Substitutions in a nanobody modelled against a bacterial HicA family toxin

The surface covered by the nanobody comprised one face of a helix and the neighbouring β-strands of a bacterial type II toxin-antitoxin system toxin of the HicA family. It presented a mixture of hydrophobic, polar and charged side chains. All complexes described here were computer models, and every binding outcome was a prediction drawn from them, not a measurement.

Target sequence: MATLKIRDINKALLKKGFFSQESDHTFFYLFVNGQKTSIWTKYSHGEKEIGNPLIAQMASQTKLEKDQFMDLIRCPLSKEKYIDILKNNGHIK

Starting nanobody sequence: EVQLVESGGGLVQAGGSLRLSCVASGIIDEDDQQAWYRQPPGNERDWVATIYGDKTFYADSVKGRFTVSRDNAKNTLYLQMNSLEPEDTATYYCWDLYDRIWGQGTLVTVSS

Here is the predicted structure of the unmutated complex.
Amino acid sequence: MATLKIRDINKALLKKGFFSQESDHTFFYLFVNGQKTSIWTKYSHGEKEIGNPLIAQMASQTKLEKDQFMDLIRCPLSKEKYIDILKNNGHIK
Amino acid sequence: EVQLVESGGGLVQAGGSLRLSCVASGIIDEDDQQAWYRQPPGNERDWVATIYGDKTFYADSVKGRFTVSRDNAKNTLYLQMNSLEPEDTATYYCWDLYDRIWGQGTLVTVSS
């Protein structure tokens, strides 16, 4: 059973090019070269850790397999390689 | 536990300026994303400006008039508001992503 701490998610997503906005959820929007892409993810308020169901949701939203998302958060998947994955799969230009 | 306290709000004439401050009671990471939001009377809380490291972002309605900055030595987030308009009337809140906390808010009233 995998879990991720929200603080680690926040730090990793910001370092990988996401910017957060706060509303009914905490949203993250991916920017590339200063431009907002269609890639986003979110988590609900009040979470300190997330488990497999929400990890799977966030992975899908960021257009990654679960293991790739875990690598994005826990680093070895770099920002540059993430952007390459998105381009190769046709999710961004 | 980190707490945020906003100050600097008040009554100002249209065209005037105010500087808001948000002082944190605990240590804030240099990598933390911090932001200003505002809630106009009878409306929902709207995003105003965000700072993350040396990057800043602004809502279209405030670009060119508002400047967000941070003094890490003082643990203080600032919002410089110039060329104020009546539509800027709101309670202004600071937000800290890593600690997931809001300040108590400071009221800005811009009269015509």

Residues were numbered sequentially along each chain, not by an antibody scheme. Each mutant was compared with the reference, the best design up to that point, which was initially the starting nanobody.

The K55T mutant, altered in CDR2, was predicted to be neutral and was not retained. Threonine lay against target F19 as lysine had, suggesting that this contact needed neither a long side chain nor a positive charge.

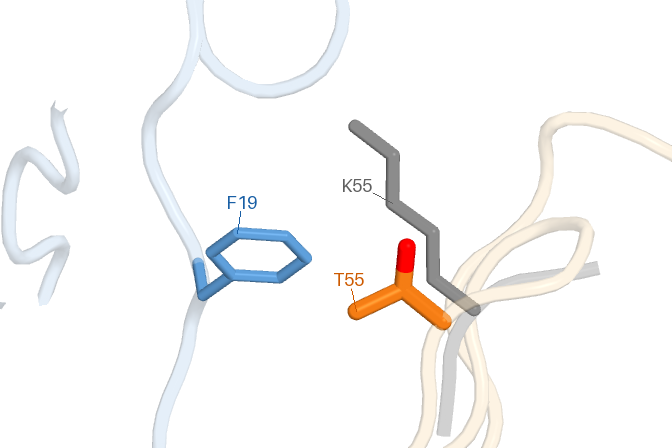
K55T beside target F19, with the old side chain in gray, the new one in orange and target residues in blue. The close-ups each come from a single predicted structure, whose polar contacts are dashed; the description keeps to bonds found in a majority of the models.

L97G, in CDR3, ranked far worse. The leucine had nestled among target N10, L14, S20 and F28, and with glycine the complex could not be modelled with confidence. The leucine probably served as a hydrophobic anchor spanning helix and strands.

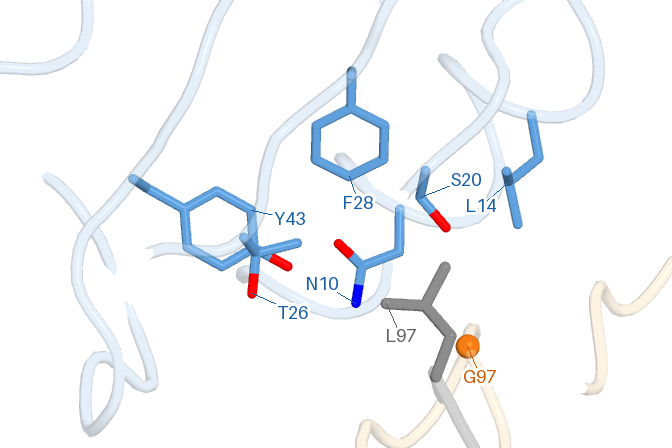
L97G with target N10, L14, S20, T26, F28 and Y43.

W95G, also in CDR3, was predicted to be severely damaging. The tryptophan had rested against target E22, and no reliable binding arrangement emerged without it. Losing so large a ring may have both uncovered E22 and loosened the binder's own loop.

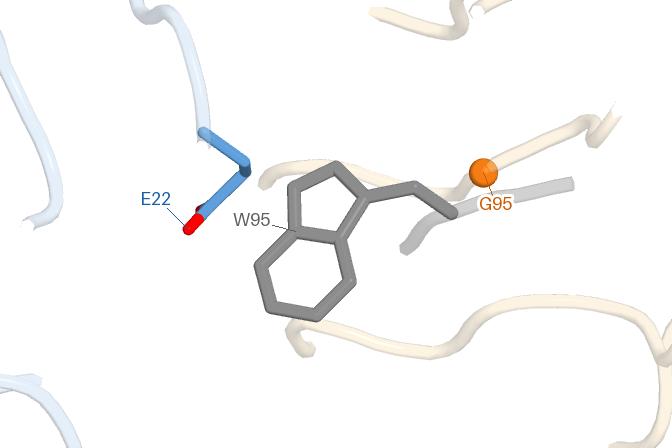
W95G with target E22.

The K55W mutant underperformed greatly in silico. The lysine's contact with target F19 gave way to an uncertain placement of the whole binder. Since threonine had been tolerated, the likeliest explanation was too little room for an indole ring.

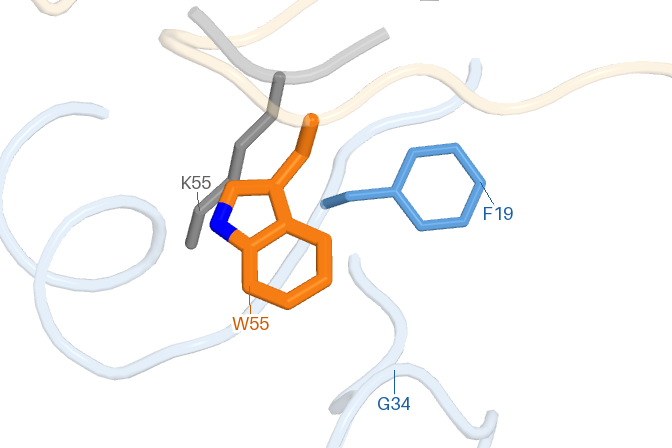
K55W with target F19 and G34.

In CDR1, Q33A was predicted to be strongly deleterious. Glutamine had contacted target L14 and S20 and hydrogen-bonded to the S20 backbone, whereas alanine only grazed L14. Binder L97 also lost contact with target S20 and F28, so position 33 appeared to help seat CDR3.

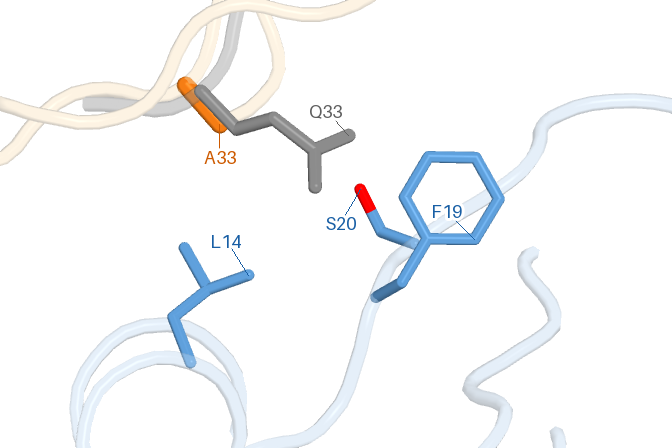
Q33A with target L14, F19 and S20.

D29E, in CDR1, ranked better and became the reference. Aspartate had made no persistent contact with the target, but glutamate formed salt bridges with R7 and K11 on the target helix. As the charge was unchanged, the gain presumably came from the extra methylene, which brought the carboxylate within reach.

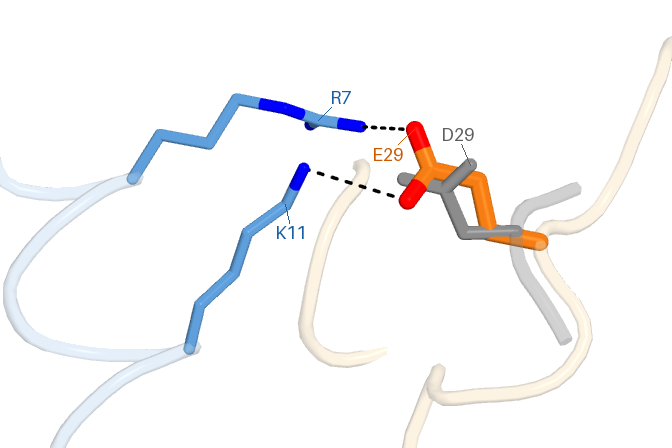
D29E with target R7 and K11.

The CDR3 mutant Y98W ranked far below this new reference. Tyrosine had lain along target N10, K11 and L14, with a hydrogen bond from its backbone to R7. Tryptophan kept only the K11 contact, and the salt bridges of binder E29 disappeared. The larger ring seemed to disturb the fit along the helix.

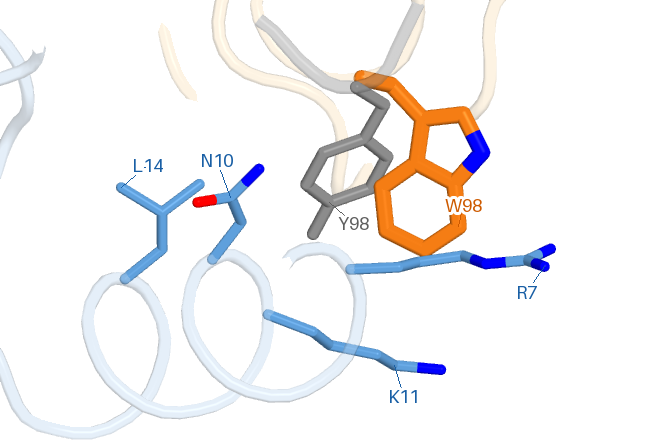
Y98W with target R7, N10, K11 and L14.

Y52P, in CDR2, was predicted to be tolerated, without a gain, and was set aside. Tyrosine had touched target L14 in the reference, while proline made no lasting contact. An approach between the like charges of binder K55 and target K79 also vanished. Either the tyrosine contributed little or the two changes offset each other.

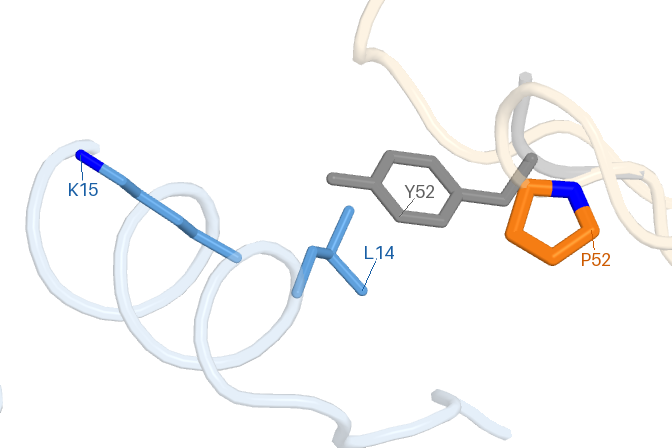
Y52P with target L14 and K15.

Y98L performed on a par with the reference in silico, and tyrosine was kept. Leucine gave up the contact with target L14 but preserved those with N10 and K11, along with the backbone hydrogen bond to R7. An aromatic ring therefore seemed dispensable here.

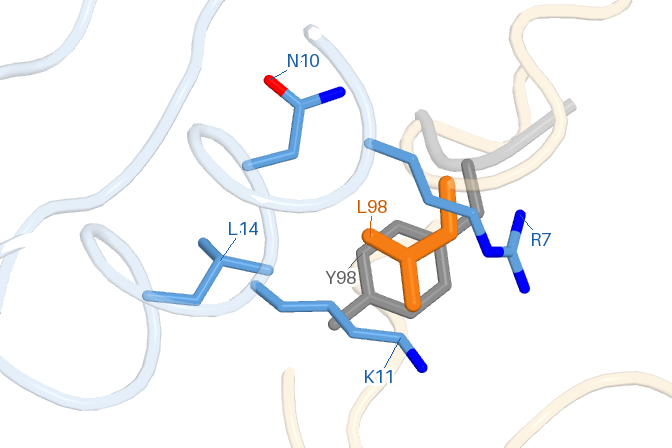
Y98L with target R7, N10, K11 and L14.

Q33E was predicted to be advantageous and joined D29E in the reference. Glutamate, similar in size to glutamine, kept the contacts with target L14 and S20 and the bond to the S20 backbone, and added a hydrogen bond to the serine side chain. A carboxylate is a good acceptor for a hydroxyl, which plausibly explained the gain. The salt bridge between binder R100 and target E22, seen in the starting design, also returned.

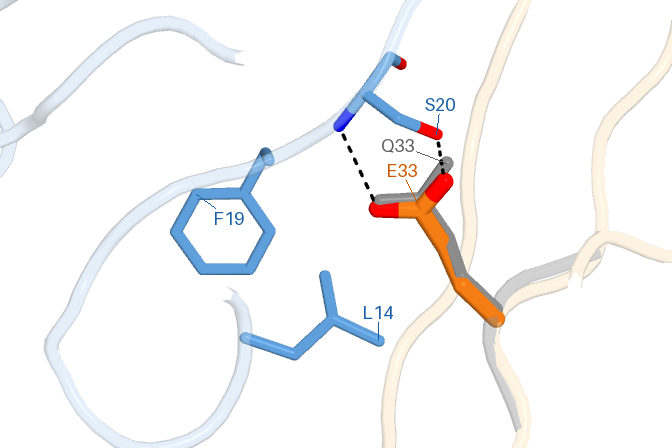
Q33E with target L14, F19 and S20.

The CDR2 mutant F57L outperformed the reference in silico and replaced it. Leucine met target F19 and F31 just as phenylalanine had, so the contacts did not explain the improvement. A smaller, more flexible side chain may have fitted those rings more comfortably.

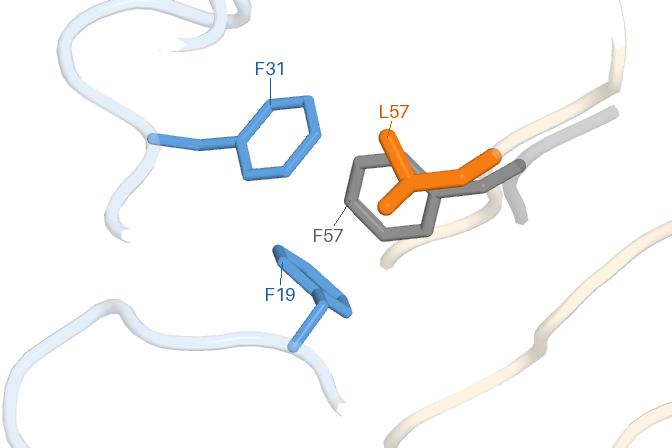
F57L with target F19 and F31.

E33D ranked far worse. In place of the glutamate's contacts with target L14 and S20, the model offered no dependable complex. Aspartate carried the same charge on a shorter side chain, implying that charge was insufficient without the reach to S20.

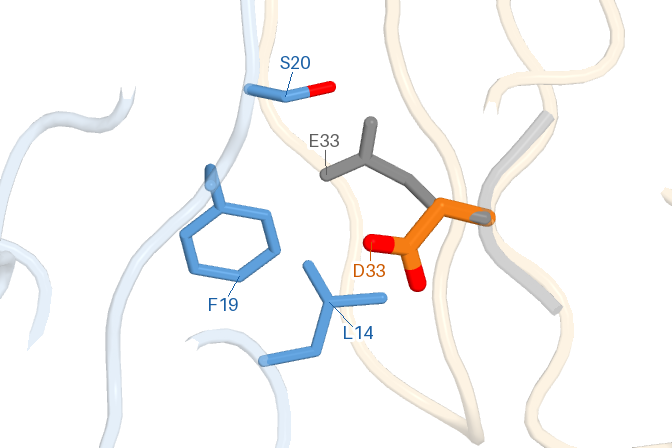
E33D, superimposed on the earlier design's pose, with target L14, F19 and S20.

K55T, now made in the D29E/Q33E/F57L reference, was again predicted to be neutral and was not adopted. Threonine maintained the contact with target F19 and removed the positive charge near target K79. That repulsion apparently cost little.

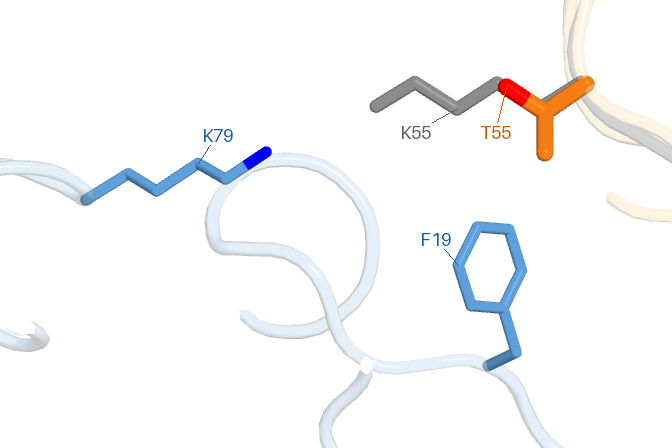
K55T with target F19 and K79.

L57Q ranked level with the reference, which stayed unchanged. Glutamine, like leucine, leaned against target F19 and F31. Because a polar residue served about as well, size and flexibility seemed to matter more here than hydrophobicity.

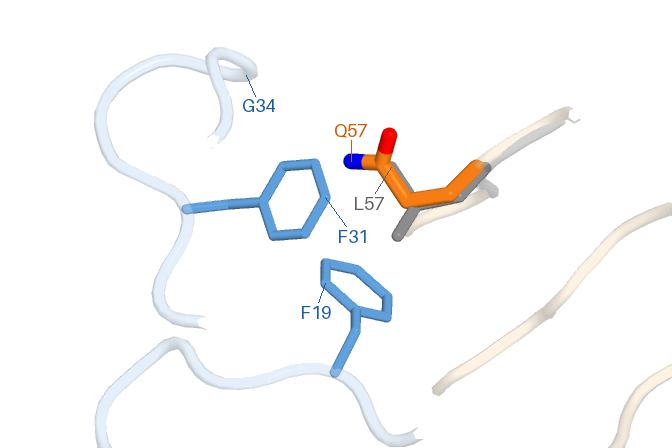
L57Q with target F19, F31 and G34.

The E33L mutant underperformed in silico. Leucine still touched target L14 and S20 but could not hydrogen-bond to the serine, and binder R100 lost its salt bridge with target E22. The penalty was milder than with aspartate, suggesting that nonpolar contact preserved part of the glutamate's contribution.

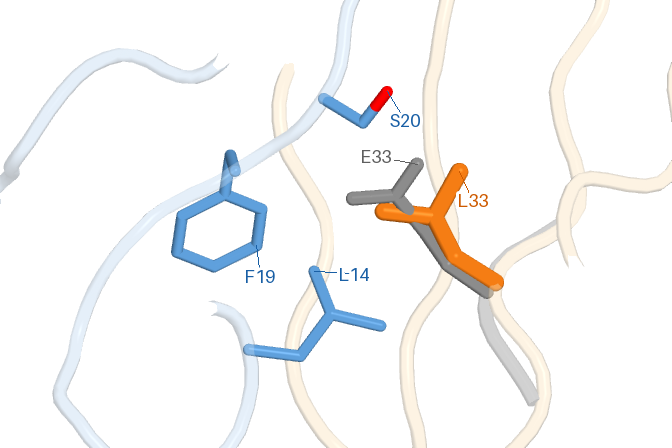
E33L with target L14, F19 and S20.

E33G was predicted to be highly damaging. Glycine kept none of the glutamate's contacts, and binder L97 came away from target N10 and S20. Binder D31 gained a salt bridge with target K15, binder R100 settled against target Y43, and binder K55 no longer lay close to target K79. These shifts evidently did not make up for the losses.

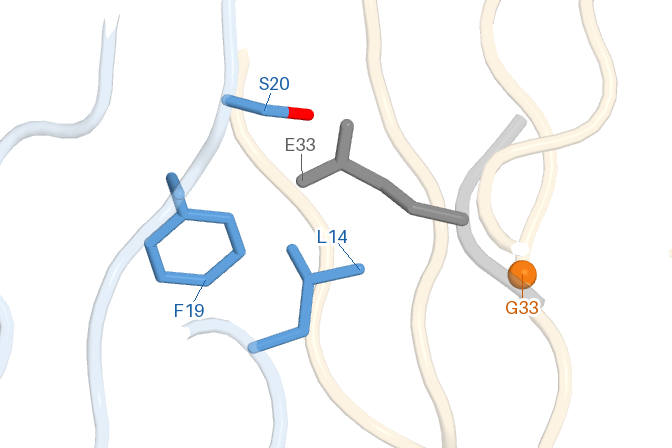
E33G with target L14, F19 and S20.

The best design overall carried D29E, Q33E and F57L. It ranked far better than the starting nanobody, and its interface was predicted with confidence.

Final nanobody sequence: EVQLVESGGGLVQAGGSLRLSCVASGIIEEDDEQAWYRQPPGNERDWVATIYGDKTLYADSVKGRFTVSRDNAKNTLYLQMNSLEPEDTATYYCWDLYDRIWGQGTLVTVSS

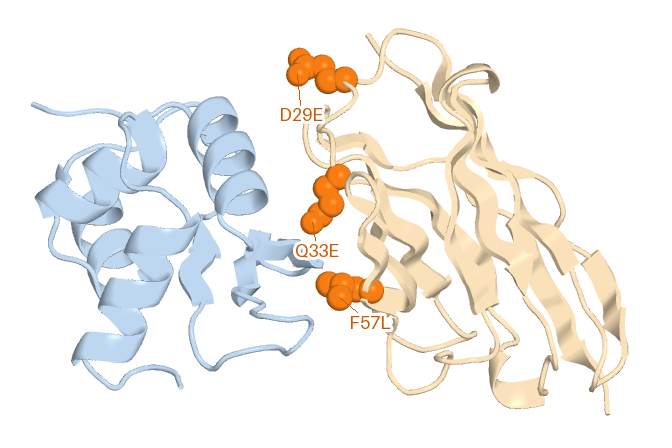
The final complex, with the target in pale blue, the binder in pale orange and side chains that differ from the start as orange spheres.

Taken together, the predictions favored a binder that engaged both the helix and the strands. On the helix, binder position 29 did better with a glutamate long enough to reach target R7 and K11, and position 98 accepted tyrosine or leucine. Between helix and strands, the models relied on the leucine at 97 and on a side chain at 33 that could touch target L14 and hydrogen-bond to S20, with glutamate ahead of glutamine. Target E22 was met by binder W95 and by Y37, R100 and W102, although those three were never varied.

Near target F19, the predictions favored moderate size over any particular chemistry: lysine or threonine at binder position 55, and leucine or glutamine at 57. Position 52 tolerated proline in place of tyrosine. The changes to avoid were glycine at 95 or 97, tryptophan at 55 or 98, and a short or purely nonpolar side chain at 33.